User: The target is a NIPSNAP domain-containing protein: MVTCVIHYRVDADKLAEFEQYAKLWISLVNKFGGQHQGYFLPSEGDNNLAIAMFTFASLAKYEEYRNASFADEDCQAAFEYAKQTKCIQSYRRSFMRPVFGE

The starting design is a 76-residue minibinder: NEEEEMERLIEEFEEVAEELVEEGEIDPEDAEELKELIRRVSAKSILEAFRKAREKGKAALIKFLFFFLEWANMPQ

Predicted structure:
């Protein structure tokens, strides 16, 4: 299993837009066979930091999802929403091995 | 076969990017990034979308190419 961890720098004046973006992607990741673990937005502390985590069975399954998302109309709309709102200033993505409790 | 068909489409994609530079429609740096990207990604679904955009005309093709660049650099 592999977990995609994304650290976003978000525009603090557009957190409502970023929250809407996050809701779109939770369902889209799950639609393509991922297991979304949630988005985490600022509460106290850094008002420009958001984090997302979602898990796939393998990097190959993540790659299949990524490529399929290119042609999917709902994914295209979500990418366009991010472009129009400019709520995301930058990001970094890491692929990590998850450890879960019993 | 499907592998040969995809290679033909990738080569066509690369030729179109170079033609657009010669026509002044896109920058040489964008064309080089597009050529690298299509070789790295090389998915059937993306190459089919390229073919459909090309059938719709130059404006749709250019829009497709810039979306492809943006998609490659966007998070989820």
């Amino acid at each position: 299993m592999v977990t995609c961890v994304i650290h976003y720098r978000v525009d603090a004046d557009k957190l409502a837009e970023f929250e809407q973006y996050a809701k779109l992607w939770i369902s889209l990741v799950n639609k393509f066979g991922g297991q979304h673990q949630g988005y985490f937005l600022p509460s106290e502390g850094d008002n420009n930091l958001a984090i997302a985590m979602f898990t796939f069975a393998s990097l190959a399954k993540y790659e299949e999802y990524r490529n399929a998302s290119f042609a999917d109309e709902d994914c295209q709309a979500a990418f366009e929403y991010a472009k129009q709102t400019k709520c995301i200033q930058s990001y970094r993505r890491s692929f990590m091995r998850p450890v879960f409790g019993e | 076969n499907e592998e040969e068909e995809m290679e033909r489409l990738i080569e066509e994609f690369e030729e179109v990017a170079e033609e657009l530079v010669e026509e002044g429609e896109i920058d040489p740096e964008d064309a080089e990034e597009l050529k690298e990207l299509i070789r790295r990604v090389s998915a059937k679904s993306i190459l089919e979308a390229f073919r459909k955009a090309r059938e719709k005309g130059k404006a749709a093709l250019i829009k497709f190419l810039f979306f492809f660049l943006e998609w490659a650099n966007m998070p989820q």

What is the site like?

Model: The target's helices present aromatic residues, including Tyr21, Trp25, Tyr65, Phe70 and Phe79, alongside Arg66, Asn67 and Lys83. Its strands add Ile6, Tyr8, Phe54, Tyr91 and Arg93. All structures and binding effects here are computed, not measured. Each design is compared with its parent, the best design so far.

User: Binder Pro75, in the tail, rests against target Ile6, Tyr8, Ile88 and Tyr91. Does P75L improve or worsen binding?

Model: It worsens predicted binding. No reliable binding mode emerges, perhaps because the tail needs proline's compact, rigid ring.

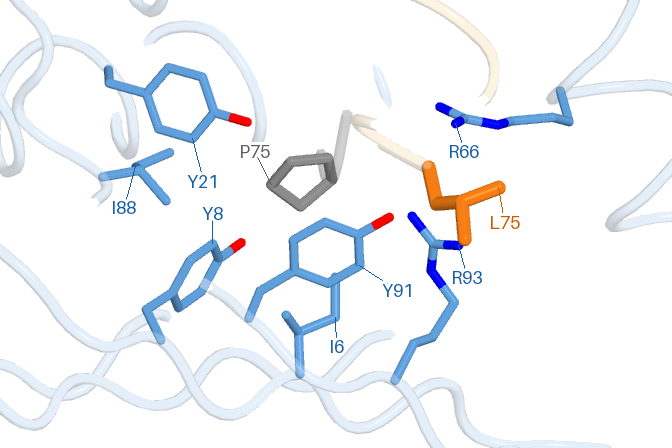
P75L overlaid on the parent's pose near target Ile6, Tyr8 and Tyr91, with the old side chain gray, the new orange and target residues blue. In every panel, a dashed line is a polar contact in that particular model; a bond that most other predictions lack is treated as absent in the text.

User: Binder Ala43 touches target Asn67, binder Phe67 meets target Phe70, Gln76 and Phe79, and binder Asn73 has a backbone hydrogen bond to target Tyr91. Which way does binding move with A43N, F67Q, N73I and P75L?

Model: Downward, in the prediction, and the placement is uncertain. P75L is unfavorable alone, so the others cannot be judged.

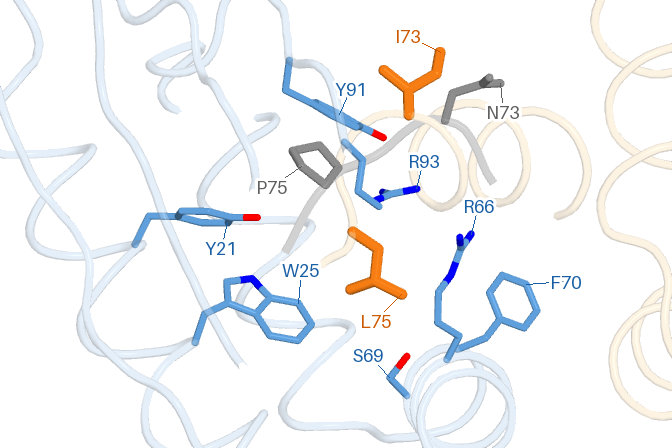
P75L and N73I near target Tyr21, Tyr91 and Arg93.

User: Binder Ala49 grazes target Phe70, and binder Phe68 lies against it. Is binding better with A49Q and F68H?

Model: No, it is predicted to be worse, without a dependable pose. Both substitutions add polarity, which probably suits that aromatic ring poorly.

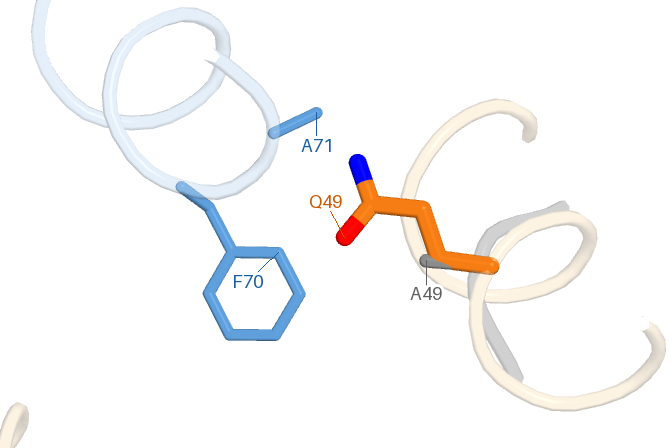
A49Q overlaid on the parent's pose beside target Phe70 and Ala71.

User: Binder Val41 and Ala43 adjoin target Asn67, and binder Ile46 touches target Phe70. Binder Gln76 nestles among target Trp25, Phe54, Tyr65 and Arg66. Would V41S, A43S, I46L and Q76W bind better or worse than the parent?

Model: Worse, as modelled, with no convincing docking. Tryptophan may crowd the terminal pocket, but its effect is not isolated.

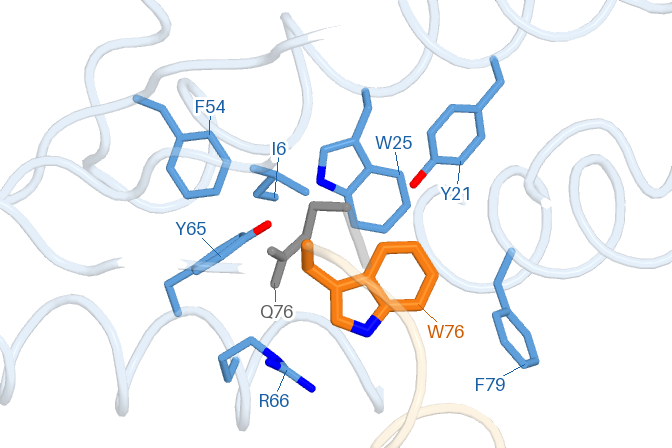
Q76W among target Trp25, Phe54 and Tyr65.

User: Weaker or stronger with P75I, replacing the proline beside target Ile6 and Tyr8?

Model: Predicted weaker, again with no trustworthy pose. Since leucine also loses, hydrophobicity apparently cannot replace proline's shape.

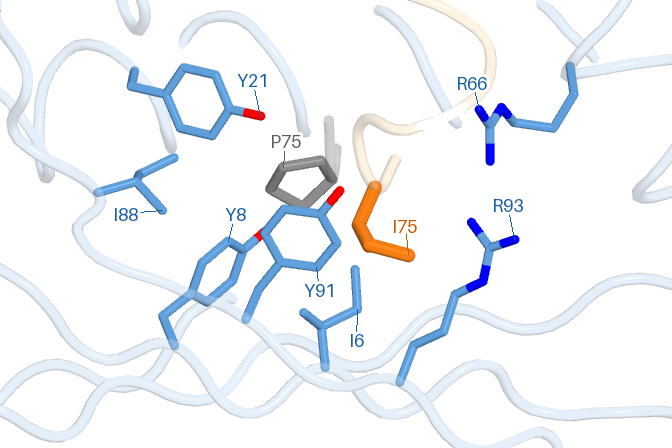
P75I near target Ile6, Tyr8 and Tyr91.

User: Binder Gln76 also hydrogen-bonds to target Tyr62, with backbone bonds to target Tyr8, Tyr21 and Tyr39. Does Q76M improve or worsen binding?

Model: It improves predicted binding, and this design becomes the parent. Methionine contacts target Trp25, Tyr65, Arg66 and Phe79, with backbone bonds to Tyr21 and Tyr65. A flexible nonpolar chain likely suits this aromatic pocket enough to offset lost hydrogen bonds.

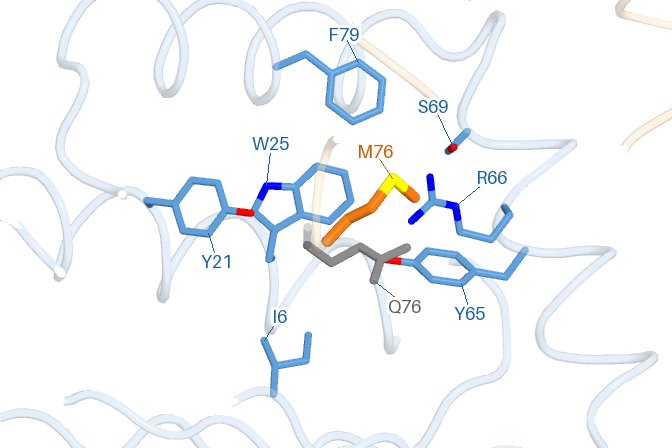
Q76M among target Trp25, Tyr65 and Phe79.

User: Binder Phe64 touches target Phe70, and binder Glu70 forms a salt bridge with target Lys83. Binder Ala72 and Asn73 make backbone bonds to target Arg66 and Tyr91, respectively. Which way does binding go with F64N, E70K, A72T and N73S?

Model: Computed binding declines. Those backbone bonds survive, but binder Asn64 only brushes the target, and binder Lys70 puts positive charge near target Lys83. Lost packing and repulsion could both contribute.

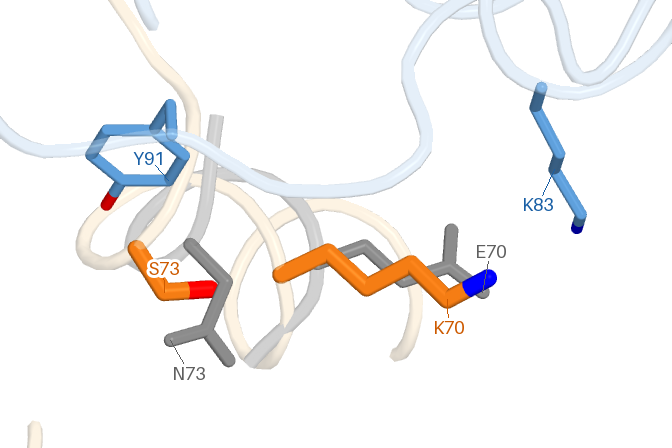
E70K and N73S near target Lys83 and Tyr91.

User: Binder Asp27 has no stable target contact, while Ala43, Ala49 and Met76 adjoin target Asn67, Phe70 and Trp25, respectively. Is binding better with D27E, A43S, A49V and M76Q?

Model: No, the prediction is far worse, with no reliable arrangement. Giving up methionine plausibly contributes, though the substitutions' shares are unknown.

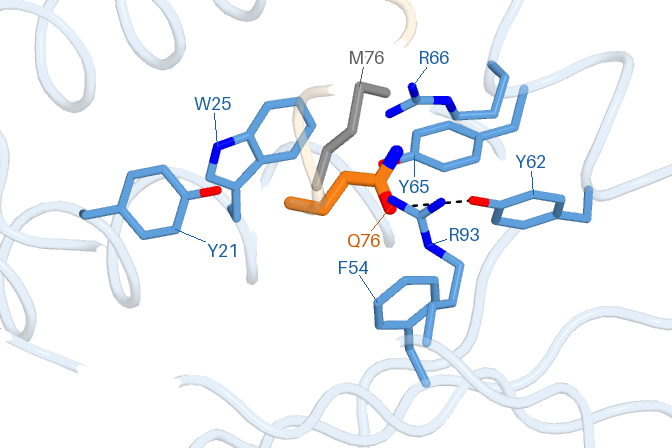
M76Q among target Trp25, Tyr62 and Tyr65.

User: Binder Glu23 and Arg40 lack lasting target contacts, Glu70 pairs with target Lys83, and binder Met76 occupies the pocket. Would E23R, R40K, E70F and M76H bind better or worse?

Model: Worse than the parent, by prediction. Binder Phe70 reaches target Phe79, Ala82 and Lys83, while binder Met74 loses target Ala82. Binder His76 keeps the pocket packing and hydrogen-bonds to target Arg66 and Ser69. Burying polar histidine may be costly, but this design cannot establish that.

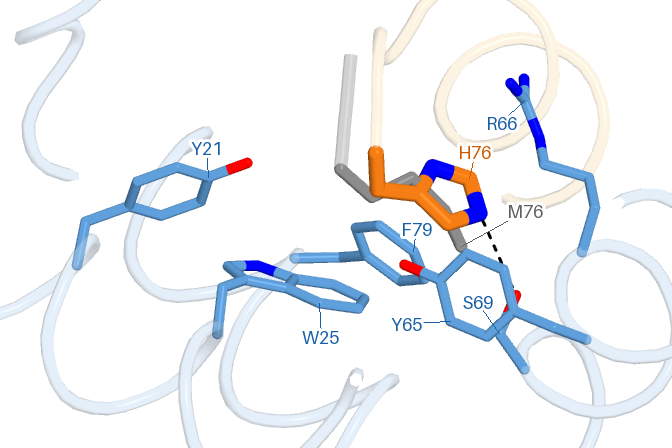
M76H near target Trp25, Arg66 and Ser69.

User: Binder Ala72, in helix 4, has that backbone bond to target Arg66. Weaker or stronger with A72R?

Model: Far weaker, as computed, and no clear pose is found. A long, positive side chain may crowd or repel the target's arginine.

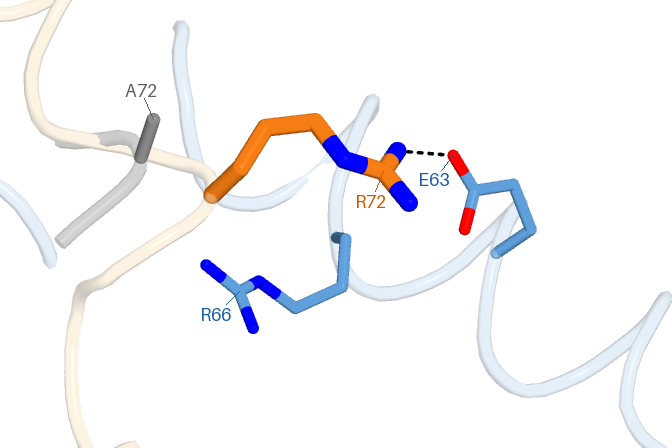
A72R near target Glu63 and Arg66.

User: Binder Ile46, in helix 3, leans on target Phe70. Does I46P improve or worsen binding?

Model: It worsens modelled binding. Proline still touches that ring and binder Ala49 joins it, so the contacts offer no explanation. Proline may strain the helix or cover the ring less well.

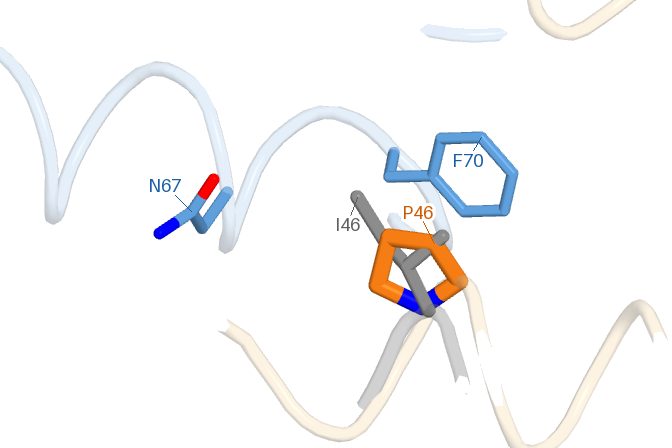
I46P beside target Asn67 and Phe70.

User: Binder Glu70 and Asn73 engage target Lys83 and Tyr91, respectively. Which direction does binding take with E70F and N73K?

Model: Upward, in the prediction, and both carry forward. Binder Phe70 gives up the salt bridge and lies against target Phe79 and Lys83, plausibly burying more nonpolar surface. Binder Lys73 keeps the backbone bond, and binder Met76 gains one to target Tyr62.

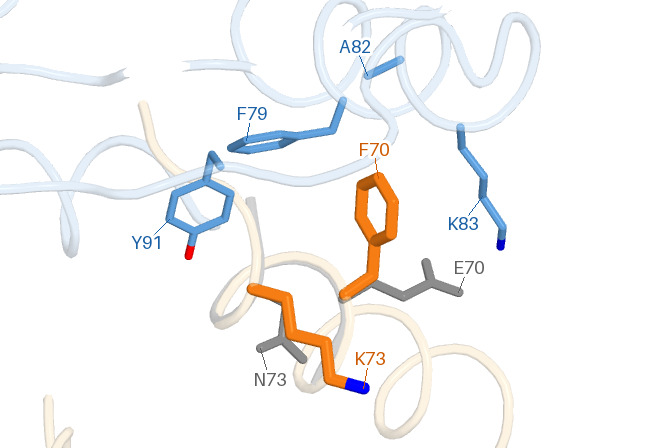
E70F and N73K near target Phe79, Lys83 and Tyr91.

User: Is binding better with F70E, removing that ring from beside target Phe79 and Lys83?

Model: No, it is expected to be worse. The salt bridge returns, but this position loses target Phe79, and the tail loses packing against target Tyr21 and Ile6. With binder Lys73 unchanged, this isolates phenylalanine's advantage, suggesting that packing outweighs charge pairing here.

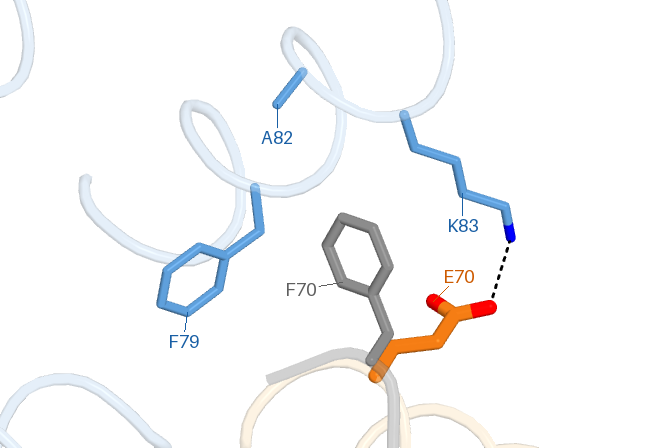
F70E near target Phe79, Ala82 and Lys83.

User: Binder Ala49, in helix 3, only skims target Phe70. Would A49V bind better or worse than the parent?

Model: Better, as predicted, so it is kept. Valine sits against the ring, probably filling a small gap with nonpolar bulk. Its earlier appearance in a losing combination concealed this benefit.

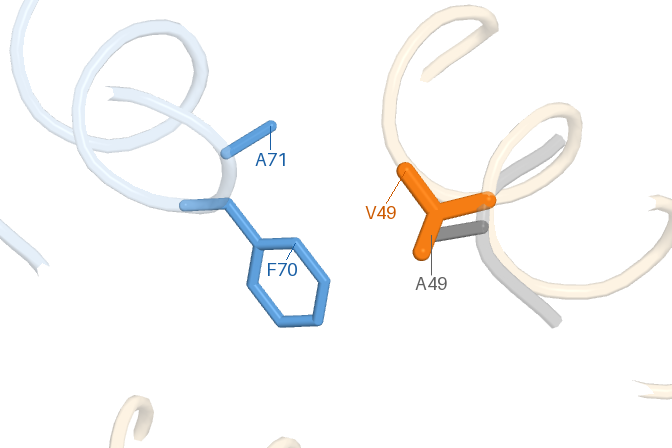
A49V beside target Phe70 and Ala71.

User: Binder Ala43 meets target Asn67, while binder Ile46, Val49 and Phe68 surround target Phe70. Weaker or stronger with A43I, I46V, V49L and F68Y?

Model: Predicted weaker. All four keep their partners. Binder Trp71 loses a hydrogen bond to the backbone of target Arg66, although nearby binder residues gain contacts. The fit may be poorer, but no single cause stands out.

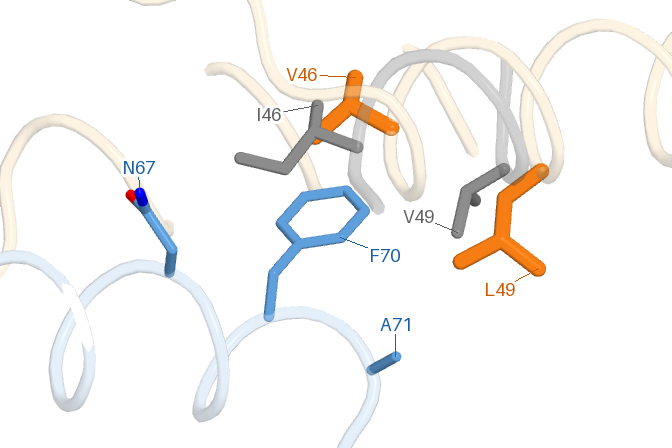
V49L and I46V near target Asn67, Phe70 and Ala71.

User: Binder Glu2 and Glu29 make no consistent target contact. Binder Ala43 touches target Asn67, which binder Ser45 scarcely reaches. Do E2A, E29R, A43S and S45I improve or worsen binding?

Model: They improve computed binding, and all four enter the parent. Binder Ser43 and Ile45 both contact target Asn67. Isoleucine's larger surface may help, but so might the altered charge.

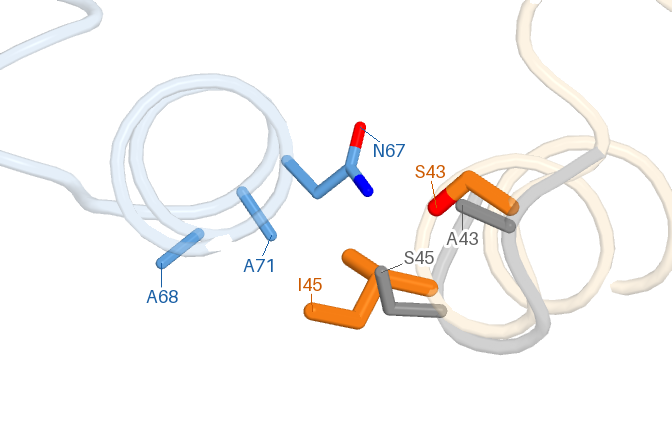
S45I and A43S near target Asn67, Ala68 and Ala71.

User: Binder Leu61, in helix 4, has no persistent target contact. Which way does binding shift with L61A?

Model: Sharply downward, as modelled. Alanine also stays off the target, but contacts rearrange: binder Ser43 loses target Asn67, and binder Ile45 replaces Ile46 against target Phe70. Leucine may support the fold that positions these residues.

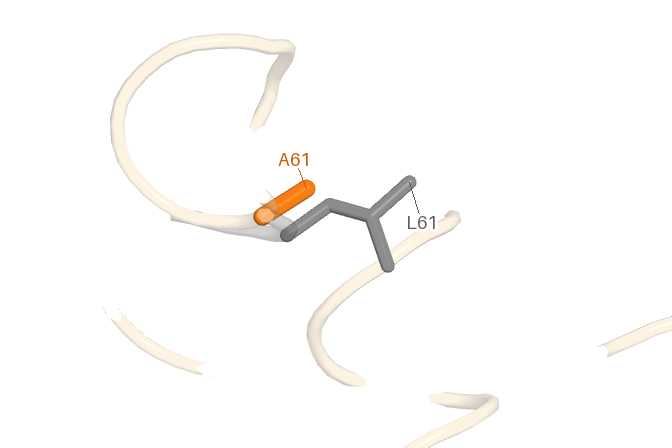
L61A, with no target residue close enough to show.

User: Which design is best overall?

Model: The one carrying E2A, E29R, A43S, S45I, A49V, E70F, N73K and Q76M. Its interface is confidently modelled, and it is predicted to bind far better than the start: NAEEEMERLIEEFEEVAEELVEEGEIDPRDAEELKELIRRVSSKIILEVFRKAREKGKAALIKFLFFFLFWAKMPM

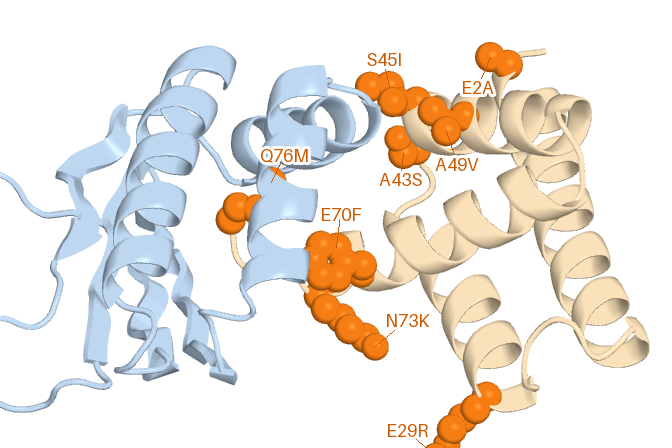
The final complex, with the target pale blue, the binder pale orange and side chains that differ from the start as orange spheres.

User: What does this target want from a binder?

Model: The predictions favor a nonpolar cluster of binder Ile46, Val49, Phe64, Phe67 and Phe68 around target Phe70, with binder Ser43 and Ile45 against target Asn67. They prefer phenylalanine at binder position 70, facing target Phe79 and Lys83. Binder Trp71 and Met74, never varied, both engage target Arg66 and Phe79. In the tail, they favor rigid Pro75 against the target's strands and flexible, nonpolar Met76 in its aromatic pocket.

Within the binder, they argue against leucine or isoleucine at 75, arginine at 72, proline at 46 and shrinking Leu61 to alanine. Polar replacements around target Phe70 also look unfavorable, though that evidence comes only from combined substitutions.